# Antibody Fv designs against a SiaC family protein

The target was a SiaC family regulatory phosphoprotein domain-containing protein from Bacteroidota.

Target sequence: MPEKLIIDSTEDTPKVIFDAENKIFQISERSLPENAIGFYESLLNWLTQYSKNPIELTIFDFKLEYFNTASAKQIAKILLILENIGKKKNVVINWYFKKEDADMLSSGTRFSKLINLNFNFAEY

Starting Fv, numbered sequentially along each chain: VH: QVQLVQSGAEVKKPGASVKVSCKAFGYTFTDYLIHWVRQAPGQGLEWVGWIGPEDGSTKYAQKFQGRVTMTRDTSISTAYMELSRLRSDDTAVYYCARDLEKDDPGNFAVWGQGTMVTVSS VL: DIQMTQSPSSVSASVGDRVTIACRASQDIYKYLNWYQQRPGKAPQLLIYAADKLQSGVPSRFSGSGSGTDFTLTINSLQPEDFATYYCQQDFKNPSTFGGGTKLEIK

This is the structural model for those sequences.
Amino acid sequence: MPEKLIIDSTEDTPKVIFDAENKIFQISERSLPENAIGFYESLLNWLTQYSKNPIELTIFDFKLEYFNTASAKQIAKILLILENIGKKKNVVINWYFKKEDADMLSSGTRFSKLINLNFNFAEY
Amino acid sequence: QVQLVQSGAEVKKPGASVKVSCKAFGYTFTDYLIHWVRQAPGQGLEWVGWIGPEDGSTKYAQKFQGRVTMTRDTSISTAYMELSRLRSDDTAVYYCARDLEKDDPGNFAVWGQGTMVTVSS
Amino acid sequence: DIQMTQSPSSVSASVGDRVTIACRASQDIYKYLNWYQQRPGKAPQLLIYAADKLQSGVPSRFSGSGSGTDFTLTINSLQPEDFATYYCQQDFKNPSTFGGGTKLEIK
């Protein structure tokens, strides 16, 4: 069980809370990093370690107001790790989108068609 | 010009397996998912699953999980669907289909001609 | 799974008539609804996608409308070649599911 990973948001990078003890898994706000691979490296490493001994039910929240194409590729990698966890434990994805944000809904819908996990779509 | 061409009709006994092929023409085979959809005689359409030809990833409808295997050979732009432990209610026309757009799957714009699979004792 | 209910299951109409076919989803699918035409002995063909967008090569007498749970396919000025079975399909969530079909017979 890795120690919790907490990253405060910046203007261009999202807020991250990975806290298995308190059952909180969240990426929120905006993702526009200049170096998406570098920013997401610690997240992917954390989830890889977590995947070795996951809790019984992982509820993972994506509450992103916006993300660029480079971030989308990293989000896909996160979802693939979560899919592998889902083969042995329960994983649910909560995909949040603002009521009139058809692009964010479309992005989540596309991921949900390609990833073998249960997606809940929630307006806010 | 975009076309999907399937293998010919098959007659099988209960308990056997069948493997249907779907060869793609006129587009980059690895850019689009290949879906499989079946239709029993006089019945509606039922989604079986998809394969991603680039990496071989698959998703199957729960009903078929454990009996269906989808594969591909990218060197000949061909997708395959194998259904095992056949039952009489697997008698159907099996279609392969490709999405309208590579980035938004699920609206099947291109269909193969269908392969009739008959399961009878 | 999301159930798709089509009505009517069959309809007879004359050349030149206007025909409307309904499709209802068991939950909100927004605009992720497609319509297909299947002629006897042939593979289905995509007519309408995203509820109301006409596929390339489809005559303008076909139109789709709706969002959420209630959708319609409309054929204006019915032609002899429109004799077929029509299916709706949701592509919002896996597994993708189809309506039971509406058989259109020309009088």

All structures and effects on binding described here were computed, not measured.

## CDR-H3 near target Arg110

With VH Asp103 to Thr, predicted binding weakened. The aspartate had only grazed target Arg110, and the new design could not be placed reliably. A negative charge near that arginine may have helped, but the contacts did not settle it. The starting design remained the incumbent, the best so far and the basis for the next design.

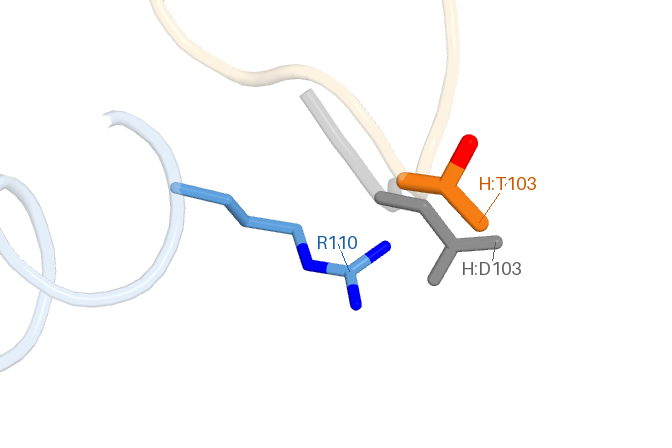
VH Asp103 to Thr near target Arg110, with the old side chain gray, the new one orange and the target blue. Each close-up shows one of several predicted models, with close polar atoms joined by dashes; the text follows the consensus of the predictions, so the two can differ.

## CDR-H2 and the CDR3 loops around target Lys113 to Asn116

The binder was modified through VH Lys59 to Ile, and its predicted affinity rose. The CDR-H2 lysine had lain against target Asn116 and hydrogen-bonded to it. Isoleucine gave up that bond but packed against target Leu114, Ile115 and Asn116, suggesting that nonpolar contact was worth more here. This design became the incumbent.

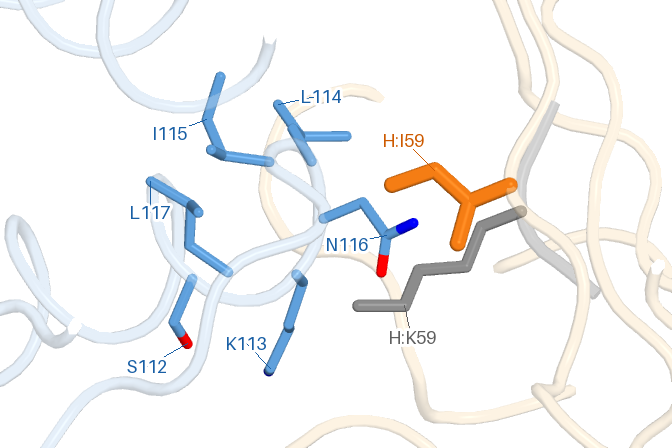
VH Lys59 to Ile beside target Leu114, Ile115 and Asn116.

As for VH Ile59 to Leu, VL Asp91 to Thr and VL Asn94 to Leu, the modelled binder ended up binding better. VL Leu94 packed against target Lys113, replacing a hydrogen bond to its backbone. VH Leu59 touched only target Asn116, and VL Thr91 kept a backbone hydrogen bond to target Lys113 but lost the salt bridge. VL Tyr32 also lost its hydrogen bond to target Thr109, and VL Lys93 its contact with target Phe121. Leucine may have suited the target lysine's hydrocarbon stem, but these changes, mostly losses, did not readily explain the gain. All three swaps were carried forward.

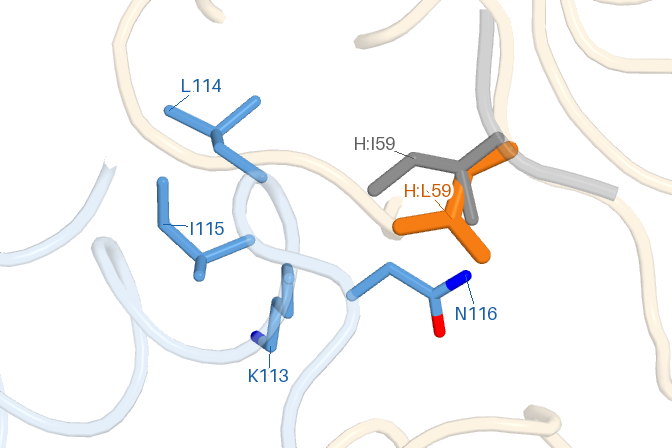
VH Ile59 to Leu beside target Leu114, Ile115 and Asn116.

The predicted affinity conferred by VH Asn107 to Ile and VL Thr91 to Asp exceeded the incumbent's. The restored aspartate regained its salt bridge with target Lys113, and VL Tyr32 again hydrogen-bonded to target Thr109. Neither residue at VH 107, in CDR-H3, touched the target consistently, so the charge pair was the likelier cause, although neither swap was tested alone. Both entered the incumbent.

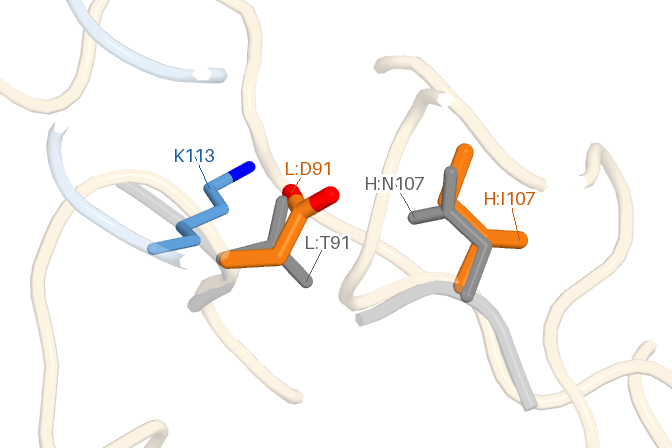
VL Thr91 to Asp and VH Asn107 to Ile, with target Lys113.

## CDR-L1 and neighboring loops along the target helix

VH Leu59 to Asn, VL Tyr32 to Gln and VL Leu94 to Trp were tried; binding dropped sharply, per the model. The CDR-L1 tyrosine had covered target Leu105 and Thr109, whereas glutamine only brushed target Thr109 and Lys113. VH Asn59 let go of target Asn116, VH Trp50 lost its hold on target Lys113 and Leu114, and VL Lys93 lost its bond to the target Phe119 backbone. VL Trp94 engaged target Lys113 and VH Glu101 gained a salt bridge with target Arg110, apparently without compensating.

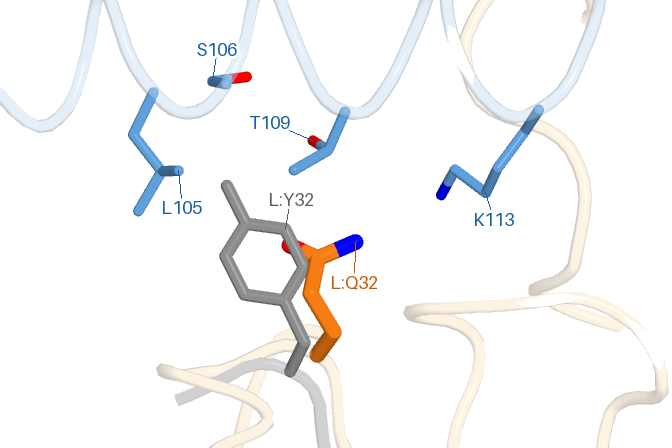
VL Tyr32 to Gln beside target Leu105, Thr109 and Lys113.

With VL Phe92 to Leu, computed binding weakened. The CDR-L3 ring had spanned target Thr109 on the helix and Phe121 on a strand, but leucine reached only the latter. The bond from VL Tyr32 to target Thr109 and the packing of VH Asp104 against target Arg110 also disappeared. New contacts with target Glu123 and Asn118 seemed a poor substitute for a broad aromatic bridge.

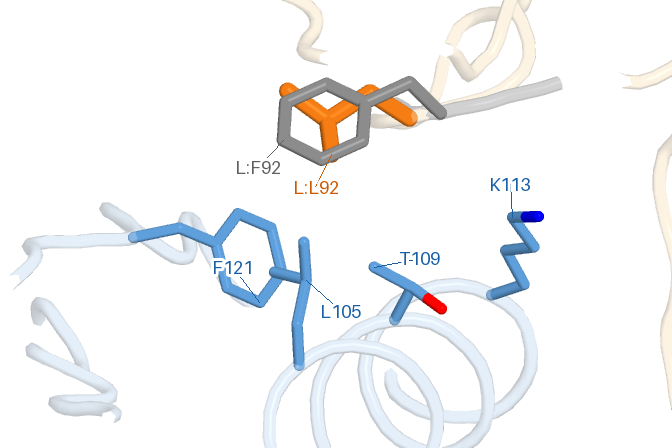
VL Phe92 to Leu near target Thr109 and Phe121.

The binder was altered through VH Leu33 to Tyr, VH Trp50 to Leu and VL Tyr32 to Arg, and its predicted affinity fell steeply. No dependable binding arrangement emerged. VH Leu33 in CDR-H1 had scarcely reached target Leu114, while VH Trp50 had packed against it and hydrogen-bonded to the target Lys113 backbone. Removing both the tryptophan and the VL tyrosine plausibly cost the most.

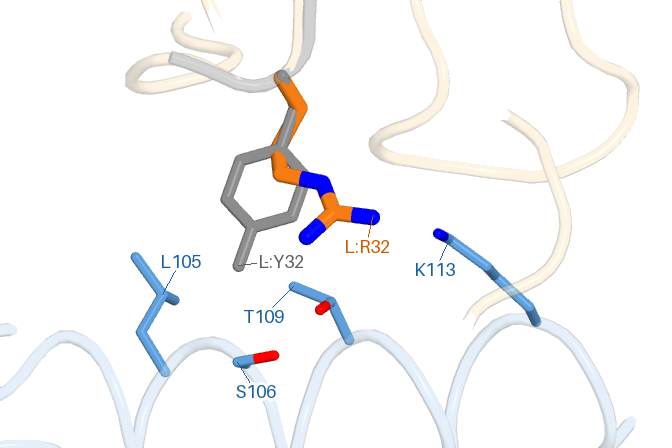
VL Tyr32 to Arg beside target Leu105, Thr109 and Lys113.

As for VL Tyr32 to Phe and VL Lys93 to Gln, the design was predicted to bind far worse. Phenylalanine still covered target Leu105 and Thr109 but lacked the hydroxyl to bond with the threonine. Glutamine lost the lysine's hydrogen bond to the target Phe119 backbone, and VL Phe92 slipped off target Thr109. Either missing bond could have mattered.

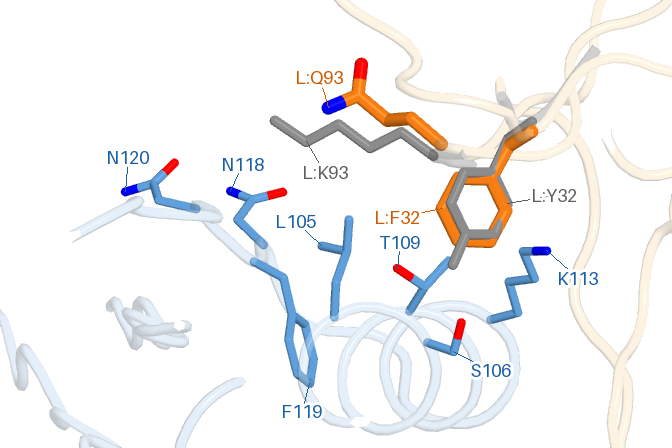
VL Tyr32 to Phe and VL Lys93 to Gln, with target Leu105, Thr109 and Phe119.

The modelled affinity conferred by VH Pro105 to Gly, VL Tyr32 to Ser and VL Lys93 to Gln trailed the incumbent's by a wide margin. The CDR-H3 proline had rested on target Lys113 and Leu114, with a backbone hydrogen bond to the lysine. Glycine may have loosened that loop, and serine offered little packing surface, but the complex was too uncertain to show new contacts.

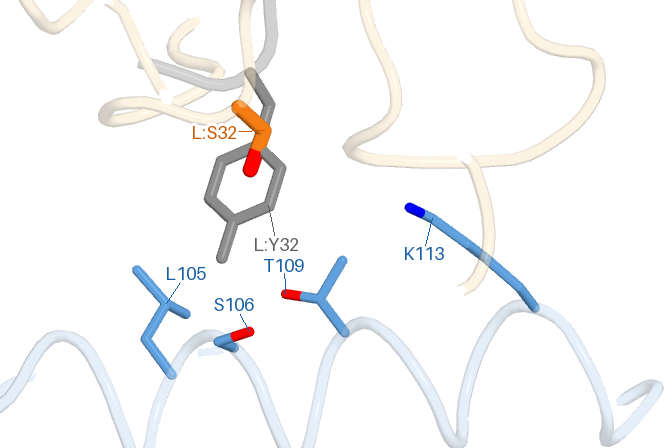
VL Tyr32 to Ser beside target Leu105 and Thr109.

VH Pro105 to Ala, VL Tyr32 to Gln and VL Leu94 to Asn were tried; binding dropped heavily, per the model. Each new residue hydrogen-bonded to the target, yet alanine missed target Leu114 and glutamine missed target Leu105. The VL Asp91 salt bridge also went, as did packing against target Asn116 and Arg110, though VH Asp103 gained a backbone bond to that arginine. Hydrogen bonds alone appeared insufficient.

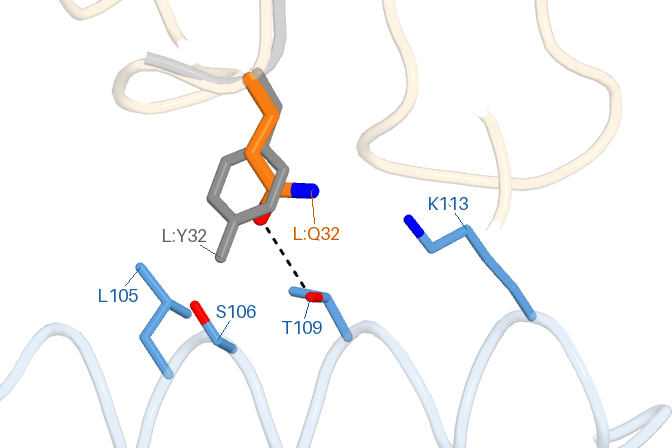
VL Tyr32 to Gln near target Leu105, Ser106 and Thr109.

With VH Asp103 to Pro, VH Asp104 to Gly and VL Tyr32 to Ser, predicted binding weakened greatly. The swaps removed the VL tyrosine ring and the VH Asp104 carboxylate that had paired with target Arg110. Proline and glycine might also have reshaped CDR-H3, though no trustworthy complex was available to check.

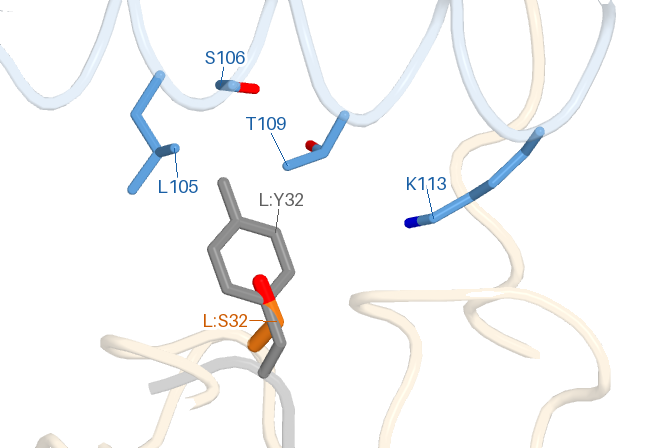
VL Tyr32 to Ser near target Leu105, Thr109 and Lys113.

The binder was changed through VL Tyr30 to Met and VL Tyr32 to Met, and its computed affinity fell a long way. VL 30 traded target Phe97 for Ala102 while keeping target Leu105. VL 32 traded target Leu105 for Ser106 and lost its hydrogen bond, and the VL Asp91 salt bridge broke. Flexible nonpolar chains seemed unable to stand in for the flat tyrosine rings.

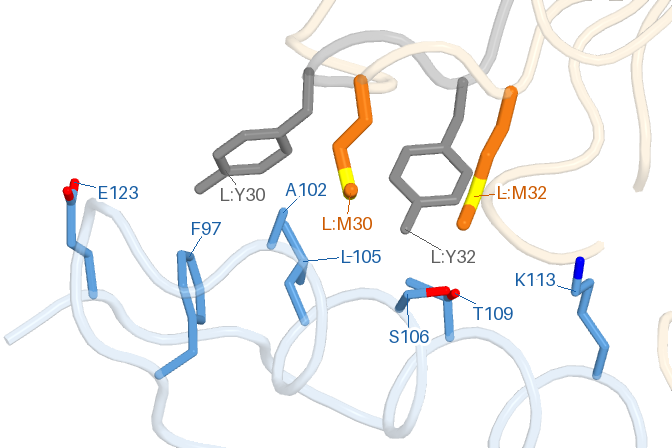
VL Tyr30 to Met and VL Tyr32 to Met, with target Phe97, Ala102, Leu105 and Thr109.

## The CDR3 loops at target Arg110, Lys113 and Leu114

As for VH Asp104 to Gln, VL Asp91 to Tyr and VL Leu94 to Glu, the modelled binder ended up binding much worse. The aspartates had formed salt bridges with target Arg110 and Lys113, respectively, and the leucine had lain against that lysine. The design's placement was uncertain, but the added glutamate evidently did not make up for these losses.

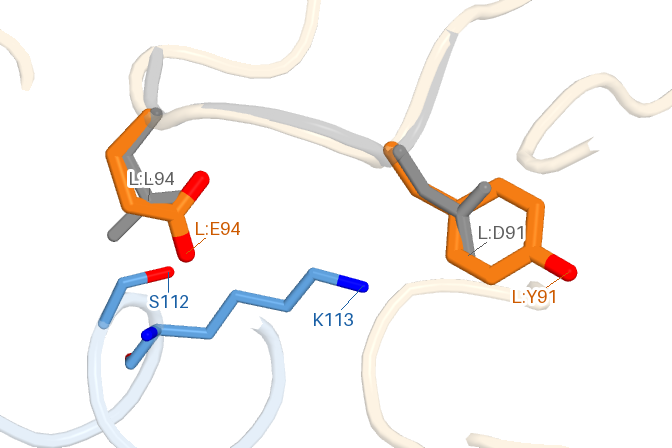
VL Leu94 to Glu and VL Asp91 to Tyr, overlaid on the incumbent's pose beside target Ser112 and Lys113.

The predicted affinity conferred by VH Glu101 to Thr, VH Pro105 to Tyr and VL Lys93 to Arg trailed the incumbent's. Tyrosine kept the proline's contacts and added target Arg110, against which VH Asp104 stopped packing. VL Arg93 kept the bond to target Phe119 and added one to target Asn118, while VH 101 had no stable contact either way. The contacts left the decline largely unexplained.

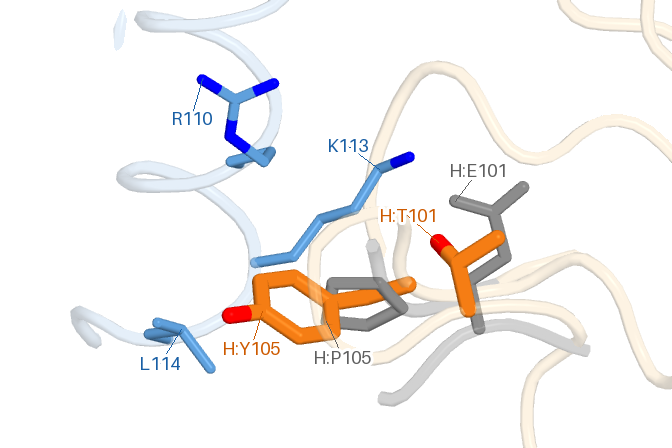
VH Pro105 to Tyr and VH Glu101 to Thr, with target Arg110, Lys113 and Leu114.

VH Asp104 to Gln and VH Pro105 to Asp were tried; binding dropped steeply, per the model. Glutamine lost hold of target Arg110. The new aspartate touched target Lys113 but lacked the proline's backbone bond and its contact with target Leu114. The acid's exact position apparently mattered, as perhaps did the proline ring.

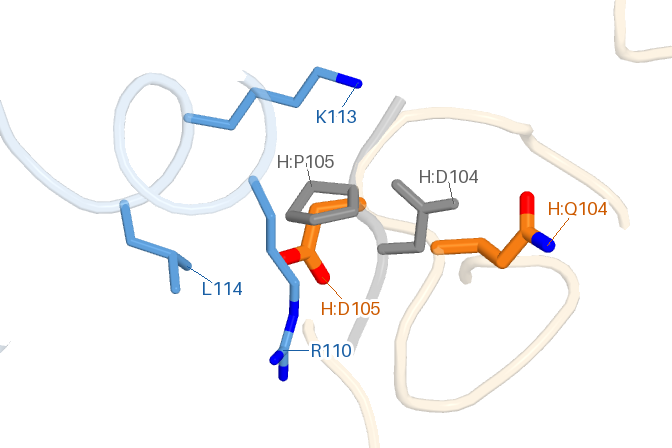
VH Pro105 to Asp and VH Asp104 to Gln beside target Arg110, Lys113 and Leu114.

With VH Pro105 to Asp alone, predicted binding weakened severely, and the Fv could not be positioned with confidence. Despite the basic target residues nearby, an extra acid was no replacement for proline, whose ring probably both stiffened the loop and suited nonpolar target Leu114.

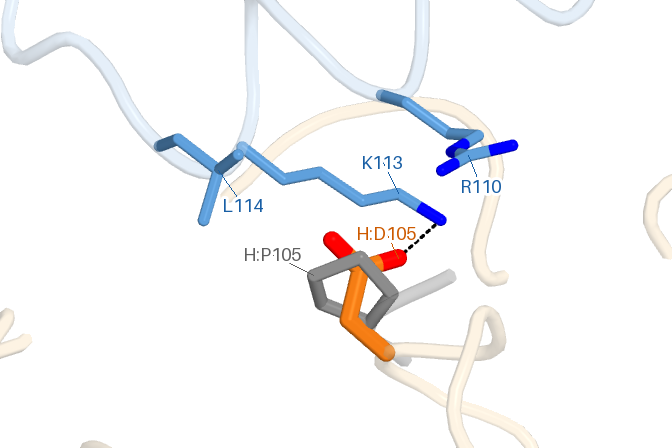
VH Pro105 to Asp beside target Arg110, Lys113 and Leu114.

The binder was modified through VH Asp104 to Leu, VH Pro105 to Ala and VL Tyr32 to Ala, and its expected affinity fell. The Fv sat differently: VH Leu104 met target Phe111 and Leu114 instead of Arg110, VH Ala105 moved to target Lys73, and VL Ala32 only skimmed target Leu80. Removing the salt bridge and both rings may have unseated the original arrangement.

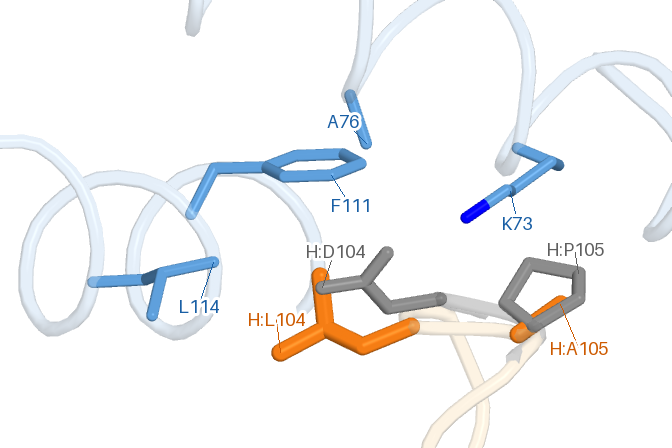
VH Asp104 to Leu and VH Pro105 to Ala near target Lys73, Phe111 and Leu114, with the incumbent overlaid on the new pose.

## The whole interface

The best design carried VH Lys59 to Leu, VH Asn107 to Ile and VL Asn94 to Leu. Its interface was modelled with confidence, and it was predicted to bind far better than the start.

Final sequence: VH: QVQLVQSGAEVKKPGASVKVSCKAFGYTFTDYLIHWVRQAPGQGLEWVGWIGPEDGSTLYAQKFQGRVTMTRDTSISTAYMELSRLRSDDTAVYYCARDLEKDDPGIFAVWGQGTMVTVSS VL: DIQMTQSPSSVSASVGDRVTIACRASQDIYKYLNWYQQRPGKAPQLLIYAADKLQSGVPSRFSGSGSGTDFTLTINSLQPEDFATYYCQQDFKLPSTFGGGTKLEIK

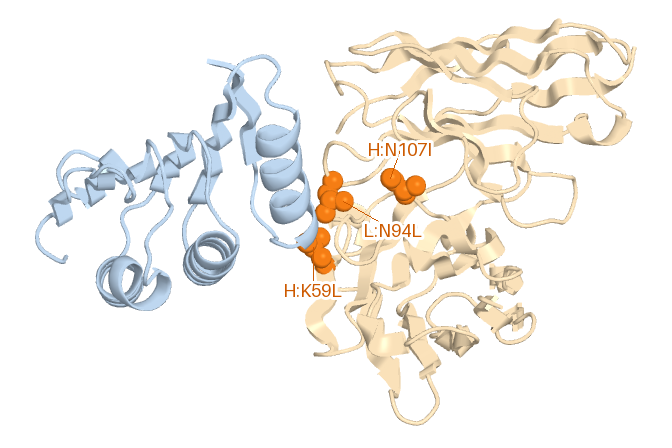
The final complex, with the target pale blue, the binder pale orange and side chains differing from the start as orange spheres.

The predictions favored surrounding target Lys113 and Leu114 with an acid at VL 91, tryptophan at VH 50, proline at VH 105 and leucine at VL 94. They also favored aspartate at VH 104 for target Arg110 and a branched nonpolar residue at VH 59 beside target Asn116. Aromatic VL Tyr30, Tyr32 and Phe92 covered target Phe97, Leu105, Thr109 and Phe121, while VL Lys93 reached the target Phe119 backbone.

Single swaps argued against lysine at VH 59, threonine at VH 103, aspartate at VH 105 and leucine at VL 92. Combined swaps, which were less conclusive, argued against removing both salt-bridging aspartates or replacing VL Tyr32, whose ring and hydroxyl both engaged the target helix.